The target was a DUF86 domain-containing protein.

Target sequence: MSDKNPIIFLEHIIESIECIDEYLGGVSLAEFKSDKKTHDAVIRQLEIIGEAVKNLPEELRVKYTDLPWKEMAGLRDILIHHYFGVDLELTYEVVINDLKPIKEKIAVILNQLRSQ

Starting minibinder sequence: QPKRINRSFFAVEPPKETGEEFTEEELAAFAESLRAAIRRELGIDAANLEVIPADDDPDTVLVYAKSTLPSATIKDFLRGQGVKVSGLEHDQ

Folding the sequences together gives this model.
């Protein structure tokens, strides 16, 4: 059986980031913290991102070293660690600050892979 | 001046010889040793520090800290422990 197709997992990462963007359009930190349905949906999408990264071939992760692959893969573990509970402030900071640059870099990778 | 709380999140790889693979127990011991070093040397309370093995990655420990320290200070300390460090930077 061939190795996992990286395009599918990269697409899942992009789709999950886009879902998070849709969920948080115009939502402040205070609104995010008080809306359990919204922050549960965001956390679910971050879990999907982490799982997708774990399925990427290591060869791809070694080639594209300007992405924080290990942090993306471990994101759920940190955000929902039971001693702290769900750290909604970190969750919001990651979503607002980190996901857009990540999406842009993954889109470049996708374009390169699709052109081969 | 109001206190600023930085949230620092890093993935680190323990120092090991080429071709060496850590067992789960060895990775957990490294994580506990690193946690203790961070607490002792940087003064970050246990309630504000998480240092855990990553799931499904025998080469990775995750570090999350809430502190008044710049993320770069924590990153430099980690590098001084002989680990490879990558991270999301949230000092804004």
């Amino acid at each position: 059986m061939s190795d996992k197709n990286p395009i599918i997992f990269l697409e899942h990462i992009i789709e999950s980031i886009e879902c998070i963007d849709e969920y948080l359009g115009g939502v402040s930190l205070a609104e995010f913290k008080s809306d359990k349905k919204t922050h549960d949906a965001v956390i679910r999408q971050l879990e999907i991102i982490g799982e997708a990264v774990k399925n990427l071939p290591e060869e791809l992760r070694v080639k594209y070293t300007d992405l924080p692959w290990k942090e993306m893969a471990g994101l759920r573990d940190i955000l929902i660690h039971h001693y702290f509970g769900v750290d909604l402030e970190l969750t919001y900071e990651v979503v607002i600050n980190d996901l857009k640059p990540i999406k842009e870099k993954i889109a470049v990778i996708l374009n390169q892979l699709r052109s081969q | 001046q109001p206190k600023r709380i930085n949230r620092s999140f890093f993935a680190v790889e323990p120092p090991k010889e080429t071709g060496e693979e850590f067992t789960e127990e060895e990775l957990a011991a490294f994580a506990e040793s690193l946690r203790a070093a961070i607490r002792r040397e940087l003064g970050i309370d246990a309630a504000n520090l998480e240092v855990i093995p990553a799931d499904d990655d025998p080469d990775t420990v995750l570090v999350y800290a809430k502190s008044t320290l710049p993320s770069a200070t924590i990153k430099d300390f980690l590098r001084g422990q002989g680990v490879k460090v990558s991270g999301l930077e949230h000092d804004q």

All structures and binding outcomes here came from computational prediction, not measurement.

## Step 1

The binder's arginine 7 was mutated to aspartate, phenylalanine 9 to methionine, isoleucine 52 to lysine and lysine 66 to proline. Arg7 had formed salt bridges with target Asp87, Glu89 and Glu93, while Phe9 and Ile52 lay against target Ile78. The predicted call was worse than the parent sequence (the best design so far, here the start). No reliable complex emerged; possibly acid repelled acid, or proline disrupted its strand.

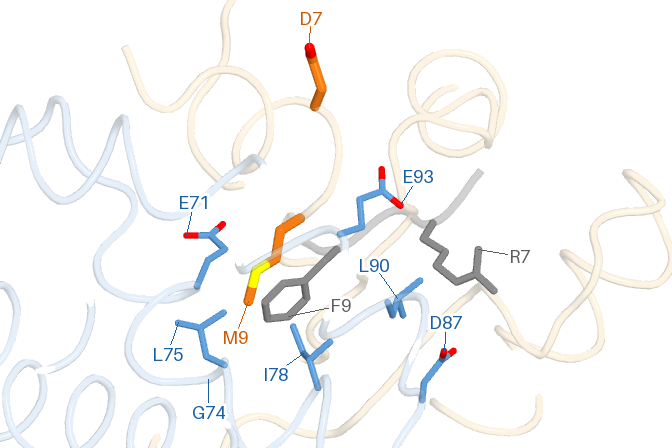
Phenylalanine 9 to methionine and arginine 7 to aspartate (old gray, new orange), with target Ile78, Asp87 and Glu93 (blue). Each close-up shows one of several predicted models, with close polar atoms joined by dashes; only those that persist from model to model count as bonds in the text.

## Step 2

Binder histidine 90, in the fourth strand, was mutated to tyrosine. It had touched target Glu93 and hydrogen-bonded to Asp98. The model's guess was that this greatly strengthened binding, and it became the parent sequence. Tyr90 kept both interactions and also reached target Leu90 and Val94. The larger ring probably covered that hydrophobic patch while still offering a donor to the acid.

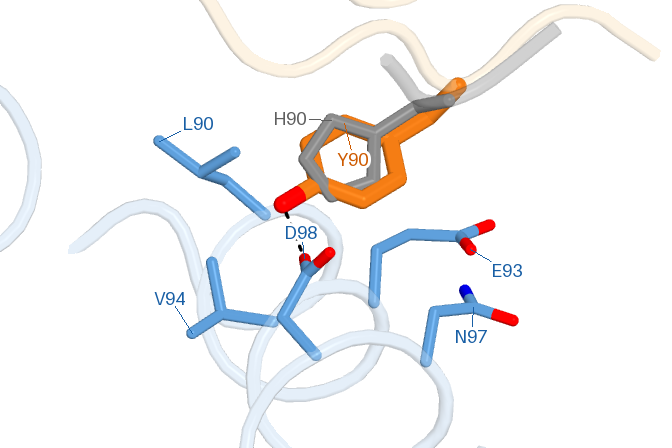
Histidine 90 to tyrosine, with target Leu90, Val94 and Asp98.

## Step 3

Binder tyrosine 64, in the third strand, was mutated to phenylalanine. It had rested on target Ile78 and Leu90 and hydrogen-bonded to Asp87. With phenylalanine in place, the binder was predicted to underperform the parent sequence. The hydrogen bond and Ile78 contact disappeared, suggesting that a bulky ring here benefited from a polar tip.

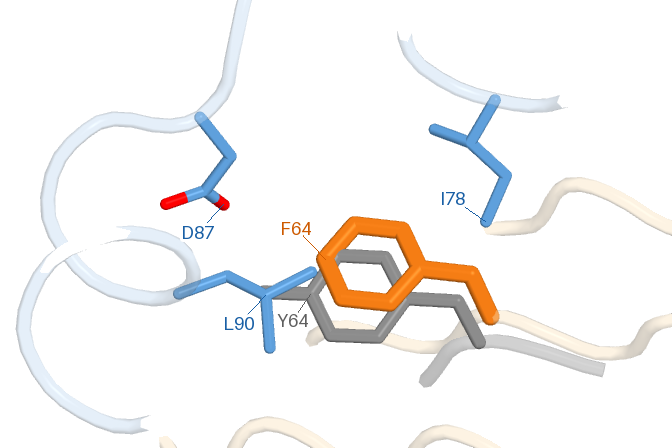
Tyrosine 64 to phenylalanine, with target Ile78, Asp87 and Leu90.

## Step 4

Binder phenylalanine 9 went to histidine, glutamate 13 to tyrosine, glutamate 50 to tryptophan and tyrosine 64 to asparagine. Phe9 had contacted target Glu71, Leu75 and Ile78, and Glu13 had contacted Lys70. For predicted binding, the set was neutral and was not kept. His9 hydrogen-bonded to the target backbone and Trp50 met target His82, perhaps offsetting the bond to Asp87 that Asn64 lacked.

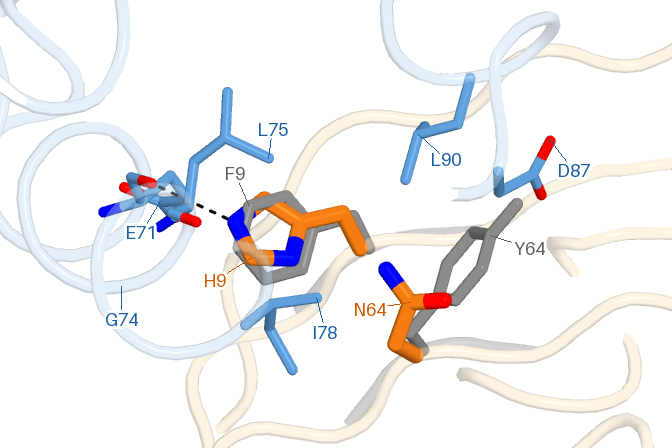
Phenylalanine 9 to histidine and tyrosine 64 to asparagine, with target Glu71, Leu75 and Asp87.

## Step 5

Binder arginine 7 became asparagine, phenylalanine 9 leucine and valine 83 alanine. Arg7 had paired with target Asp87 and Glu89, Phe9 had lain on Glu71, Leu75 and Ile78, and Val83 had no lasting contact. The predicted call was better, giving a new parent sequence. Leu9 stayed on target Leu75 and Ile78, while Asn7 gave up the salt bridges. Elsewhere, binder Asp55 paired with target Arg76. No single mutation could be credited, but Arg7's charge appeared dispensable.

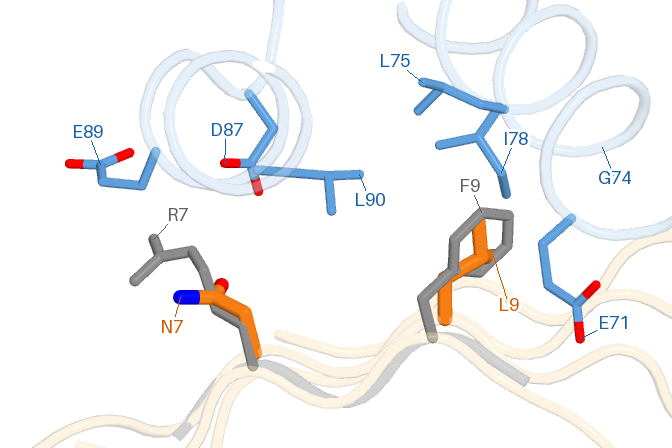
Phenylalanine 9 to leucine and arginine 7 to asparagine, with target Leu75, Ile78 and Glu89.

## Step 6

Binder glutamate 50, in the second strand and hydrogen-bonded to target His81, was mutated to isoleucine. The model suggested that this left binding unchanged, so the parent sequence stayed. Ile50 leaned on target Ile78 instead, apparently an even trade of polar for hydrophobic contact.

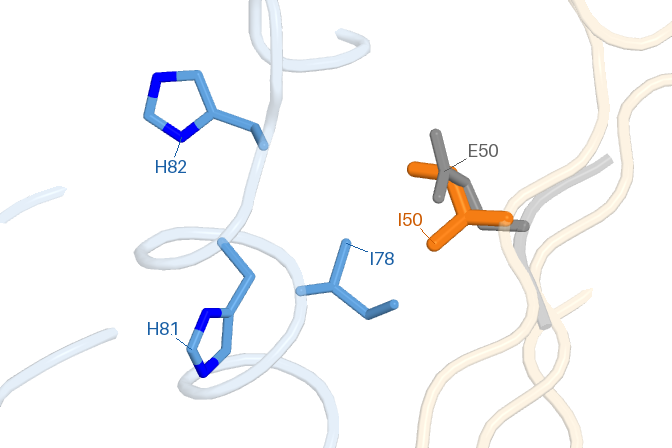
Glutamate 50 to isoleucine, with target Ile78 and His81.

## Step 7

Binder glutamate 50 to isoleucine was combined with alanine 47 to glutamate, tyrosine 64 to alanine and isoleucine 74 to valine. Glu50 had hydrogen-bonded to target His81 and Tyr64 to Asp87; the others had no lasting contacts. With these in place, the binder was predicted to outperform the parent sequence, and replaced it. Ile50 now reached target Tyr83 and Val86 as well as Ile78, and binder Leu9 gained target Leu90. Shrinking residue 64 may have let its neighbours settle closer, though no variant isolated this.

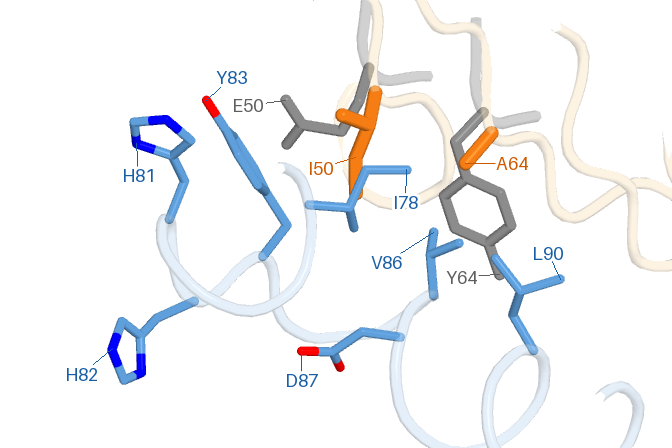
Glutamate 50 to isoleucine and tyrosine 64 to alanine, with target Ile78, Tyr83 and Val86.

## Step 8

Binder tyrosine 90 was mutated to phenylalanine. It had covered target Leu90, Glu93, Val94 and Asn97 and hydrogen-bonded to Asp98. As far as modelled binding went, this was detrimental. Phe90 touched the same residues without the hydrogen bond, so the hydroxyl probably contributed in its own right.

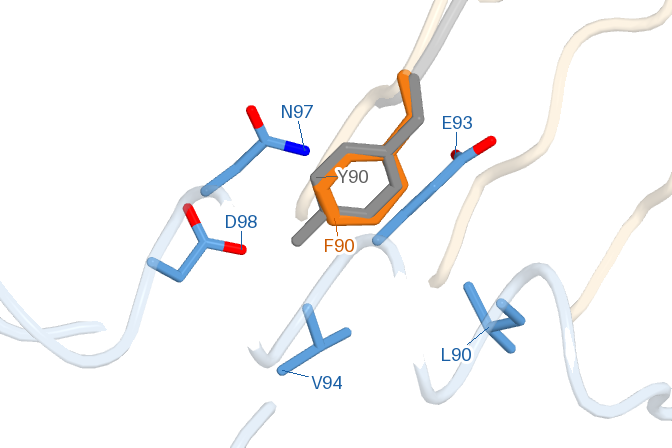
Tyrosine 90 to phenylalanine, with target Val94 and Asp98.

## Step 9

Binder asparagine 7 went back to arginine, isoleucine 50 to glutamate and tyrosine 90 to histidine. Asn7 had only grazed the target, whereas Ile50 and Tyr90 sat on hydrophobic patches. The predicted call was far worse. Arg7 regained salt bridges and His90 still bonded to target Asp98, but His90 lost target Leu90 and Val94, and Glu50 lost Tyr83 and Val86. Charge pairing seemingly could not replace that packing.

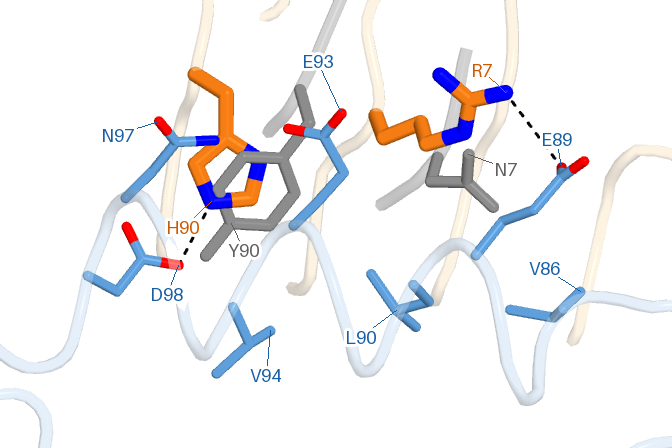
Tyrosine 90 to histidine and asparagine 7 to arginine, with target Glu89, Val94 and Asp98.

## Step 10

Binder leucine 9 was mutated to serine, leucine 62 to methionine and lysine 66 to serine. Leu9 had touched target Glu71, Leu75 and Leu90; Leu62, Gly74 and Asp77; and Lys66, Glu89 and the Gly85 backbone. The model's guess was that the set greatly weakened binding. Met62 still met the target helix, but Ser9 retained only target Leu90 and Ser66 lost the lysine's polar bonds. The serines were probably too short.

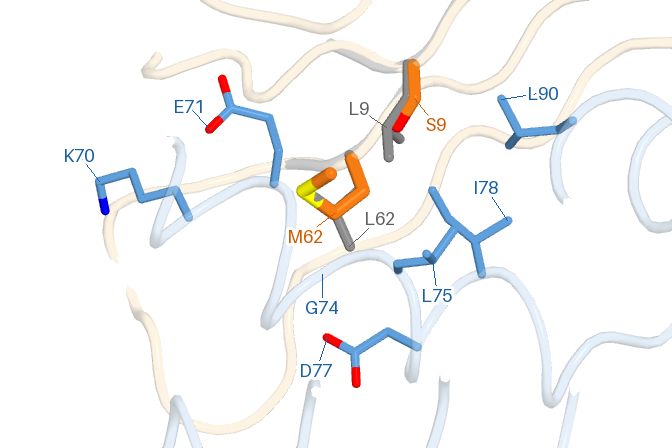
Leucine 62 to methionine and leucine 9 to serine, with target Glu71, Gly74 and Leu75.

## Step 11

Binder lysine 66, in the third strand, was mutated to tyrosine. It had made a salt bridge with target Glu89 and a hydrogen bond to the Gly85 backbone. With tyrosine there, the binder was expected to underperform the parent sequence. Tyr66 merely rested against Glu89, suggesting that this acidic edge favored a flexible, positively charged donor.

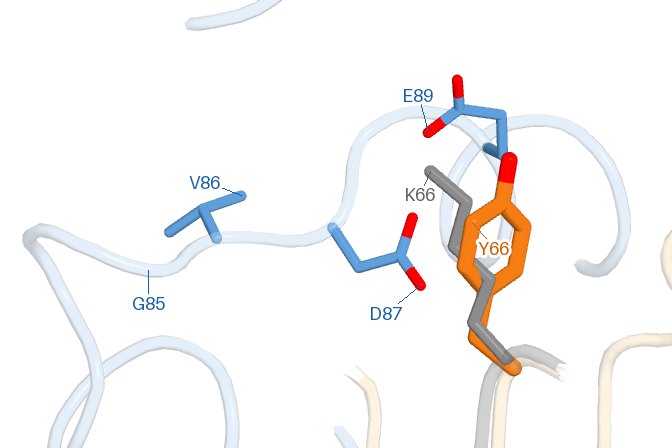
Lysine 66 to tyrosine, with target Gly85 and Glu89.

## Step 12

Binder isoleucine 50, lying against target Ile78, Tyr83 and Val86, was mutated to leucine. For predicted binding this was neutral, and isoleucine was retained. Leu50 kept target Ile78 and exchanged the others for Phe84, so the patch seemed to accept either aliphatic shape.

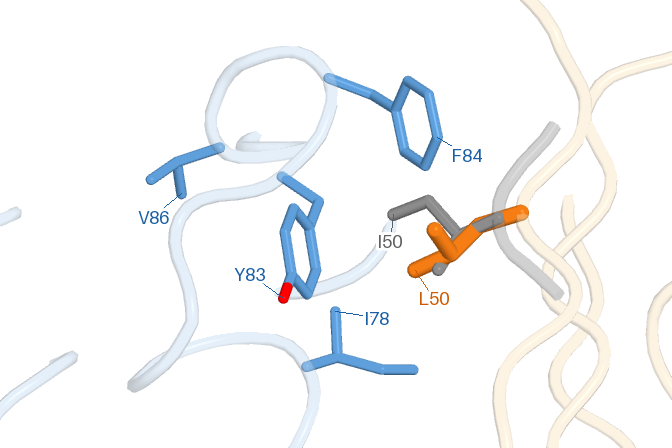
Isoleucine 50 to leucine, with target Ile78, Tyr83 and Phe84.

## Step 13

Binder leucine 9 became proline, glutamate 13 aspartate, isoleucine 50 leucine and aspartate 55 glutamate. Leu9 and Ile50 had supplied hydrophobic packing, while Asp55, in a loop, engaged target Lys54, Arg76 and Asp77. The predicted call was far worse, with no dependable placement on the target. Leu50 had been tolerated alone; proline distorting the first strand was a plausible cause, as was the longer acid.

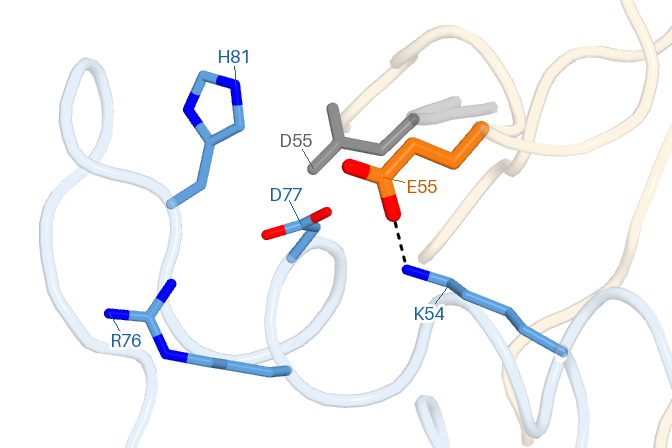
Aspartate 55 to glutamate, with target Lys54, Arg76 and Asp77.

## Step 14

Binder asparagine 48 went to tryptophan, isoleucine 50 to valine, isoleucine 52 to phenylalanine and leucine 88 to valine. Both isoleucines had contacted target Ile78 and Tyr83, and Leu88 had contacted Pro68 and Glu71. The model suggested that these sharply weakened binding. The complex was too uncertain to read, though hydrophobicity alone apparently did not ensure a fit.

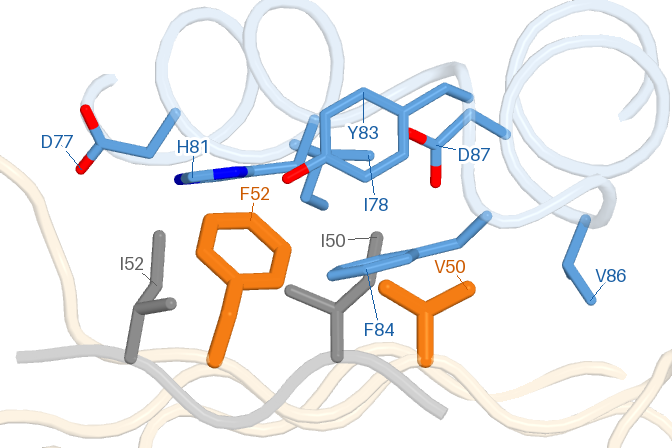
Isoleucine 52 to phenylalanine and isoleucine 50 to valine, with target Ile78 and Tyr83.

## Step 15

Binder isoleucine 52 was mutated to threonine, aspartate 55 to asparagine, alanine 64 to valine and tyrosine 90 to aspartate. Ile52 had touched target Ile78, Asp55 had paired with Arg76, and Tyr90 had bonded to Asp98. This binder was predicted to fall far short of the parent sequence. No credible pose remained, perhaps because Asp90 would face target acids and Asn55 could not form the salt bridge.

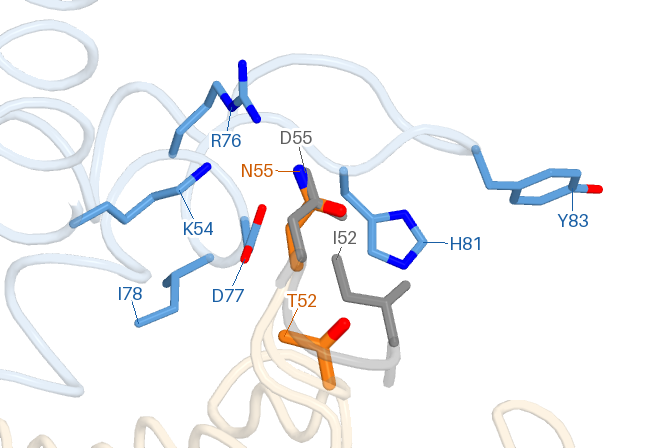
Aspartate 55 to asparagine and isoleucine 52 to threonine, with target Arg76 and Ile78.

## Step 16

Binder leucine 9 became arginine, alanine 64 tyrosine and tyrosine 90 asparagine. Leu9 and Tyr90 had both covered target Leu90, which Ala64 only brushed. For modelled binding, the set was severely detrimental. Without a trustworthy structure the cause stayed open, but replacing hydrophobic anchors with polar side chains probably contributed.

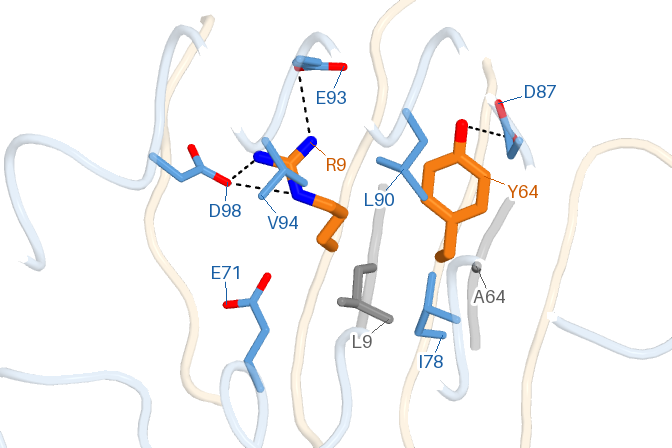
Leucine 9 to arginine and alanine 64 to tyrosine, with target Glu71, Ile78 and Leu90.

## What the predictions favored

The best design came from step 7 and was predicted to bind far better than the start. It carried Asn7, Leu9, Glu47, Ile50, Ala64, Val74, Ala83 and Tyr90.

Final sequence: QPKRINNSLFAVEPPKETGEEFTEEELAAFAESLRAAIRRELGIDAENLIVIPADDDPDTVLVAAKSTLPSATVKDFLRGQGAKVSGLEYDQ

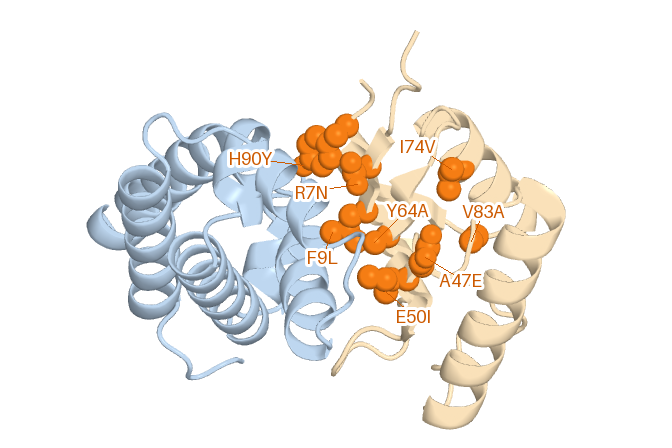
The final complex, target pale blue and binder pale orange, with mutated side chains as orange spheres.

The predictions most clearly favored tyrosine at binder position 90, its ring over target Leu90 and Val94 and its hydroxyl at Asp98. They also favored lysine at binder 66, facing target Glu89. Aliphatic residues at binder 9, 50 and 52 covered target Leu75, Ile78, Tyr83 and Val86, with leucine matching isoleucine at 50 and a small residue at 64 possibly making room. Binder Asp55 and Asp57 paired with target Arg76 and Lys70, though neither was tested alone.

The predictions disfavored phenylalanine at binder 64 or 90 and tyrosine at 66. Combinations that put prolines in strands, faced target acids with more acid, or stripped hydrophobic anchors also fared poorly, although individual blame remained uncertain.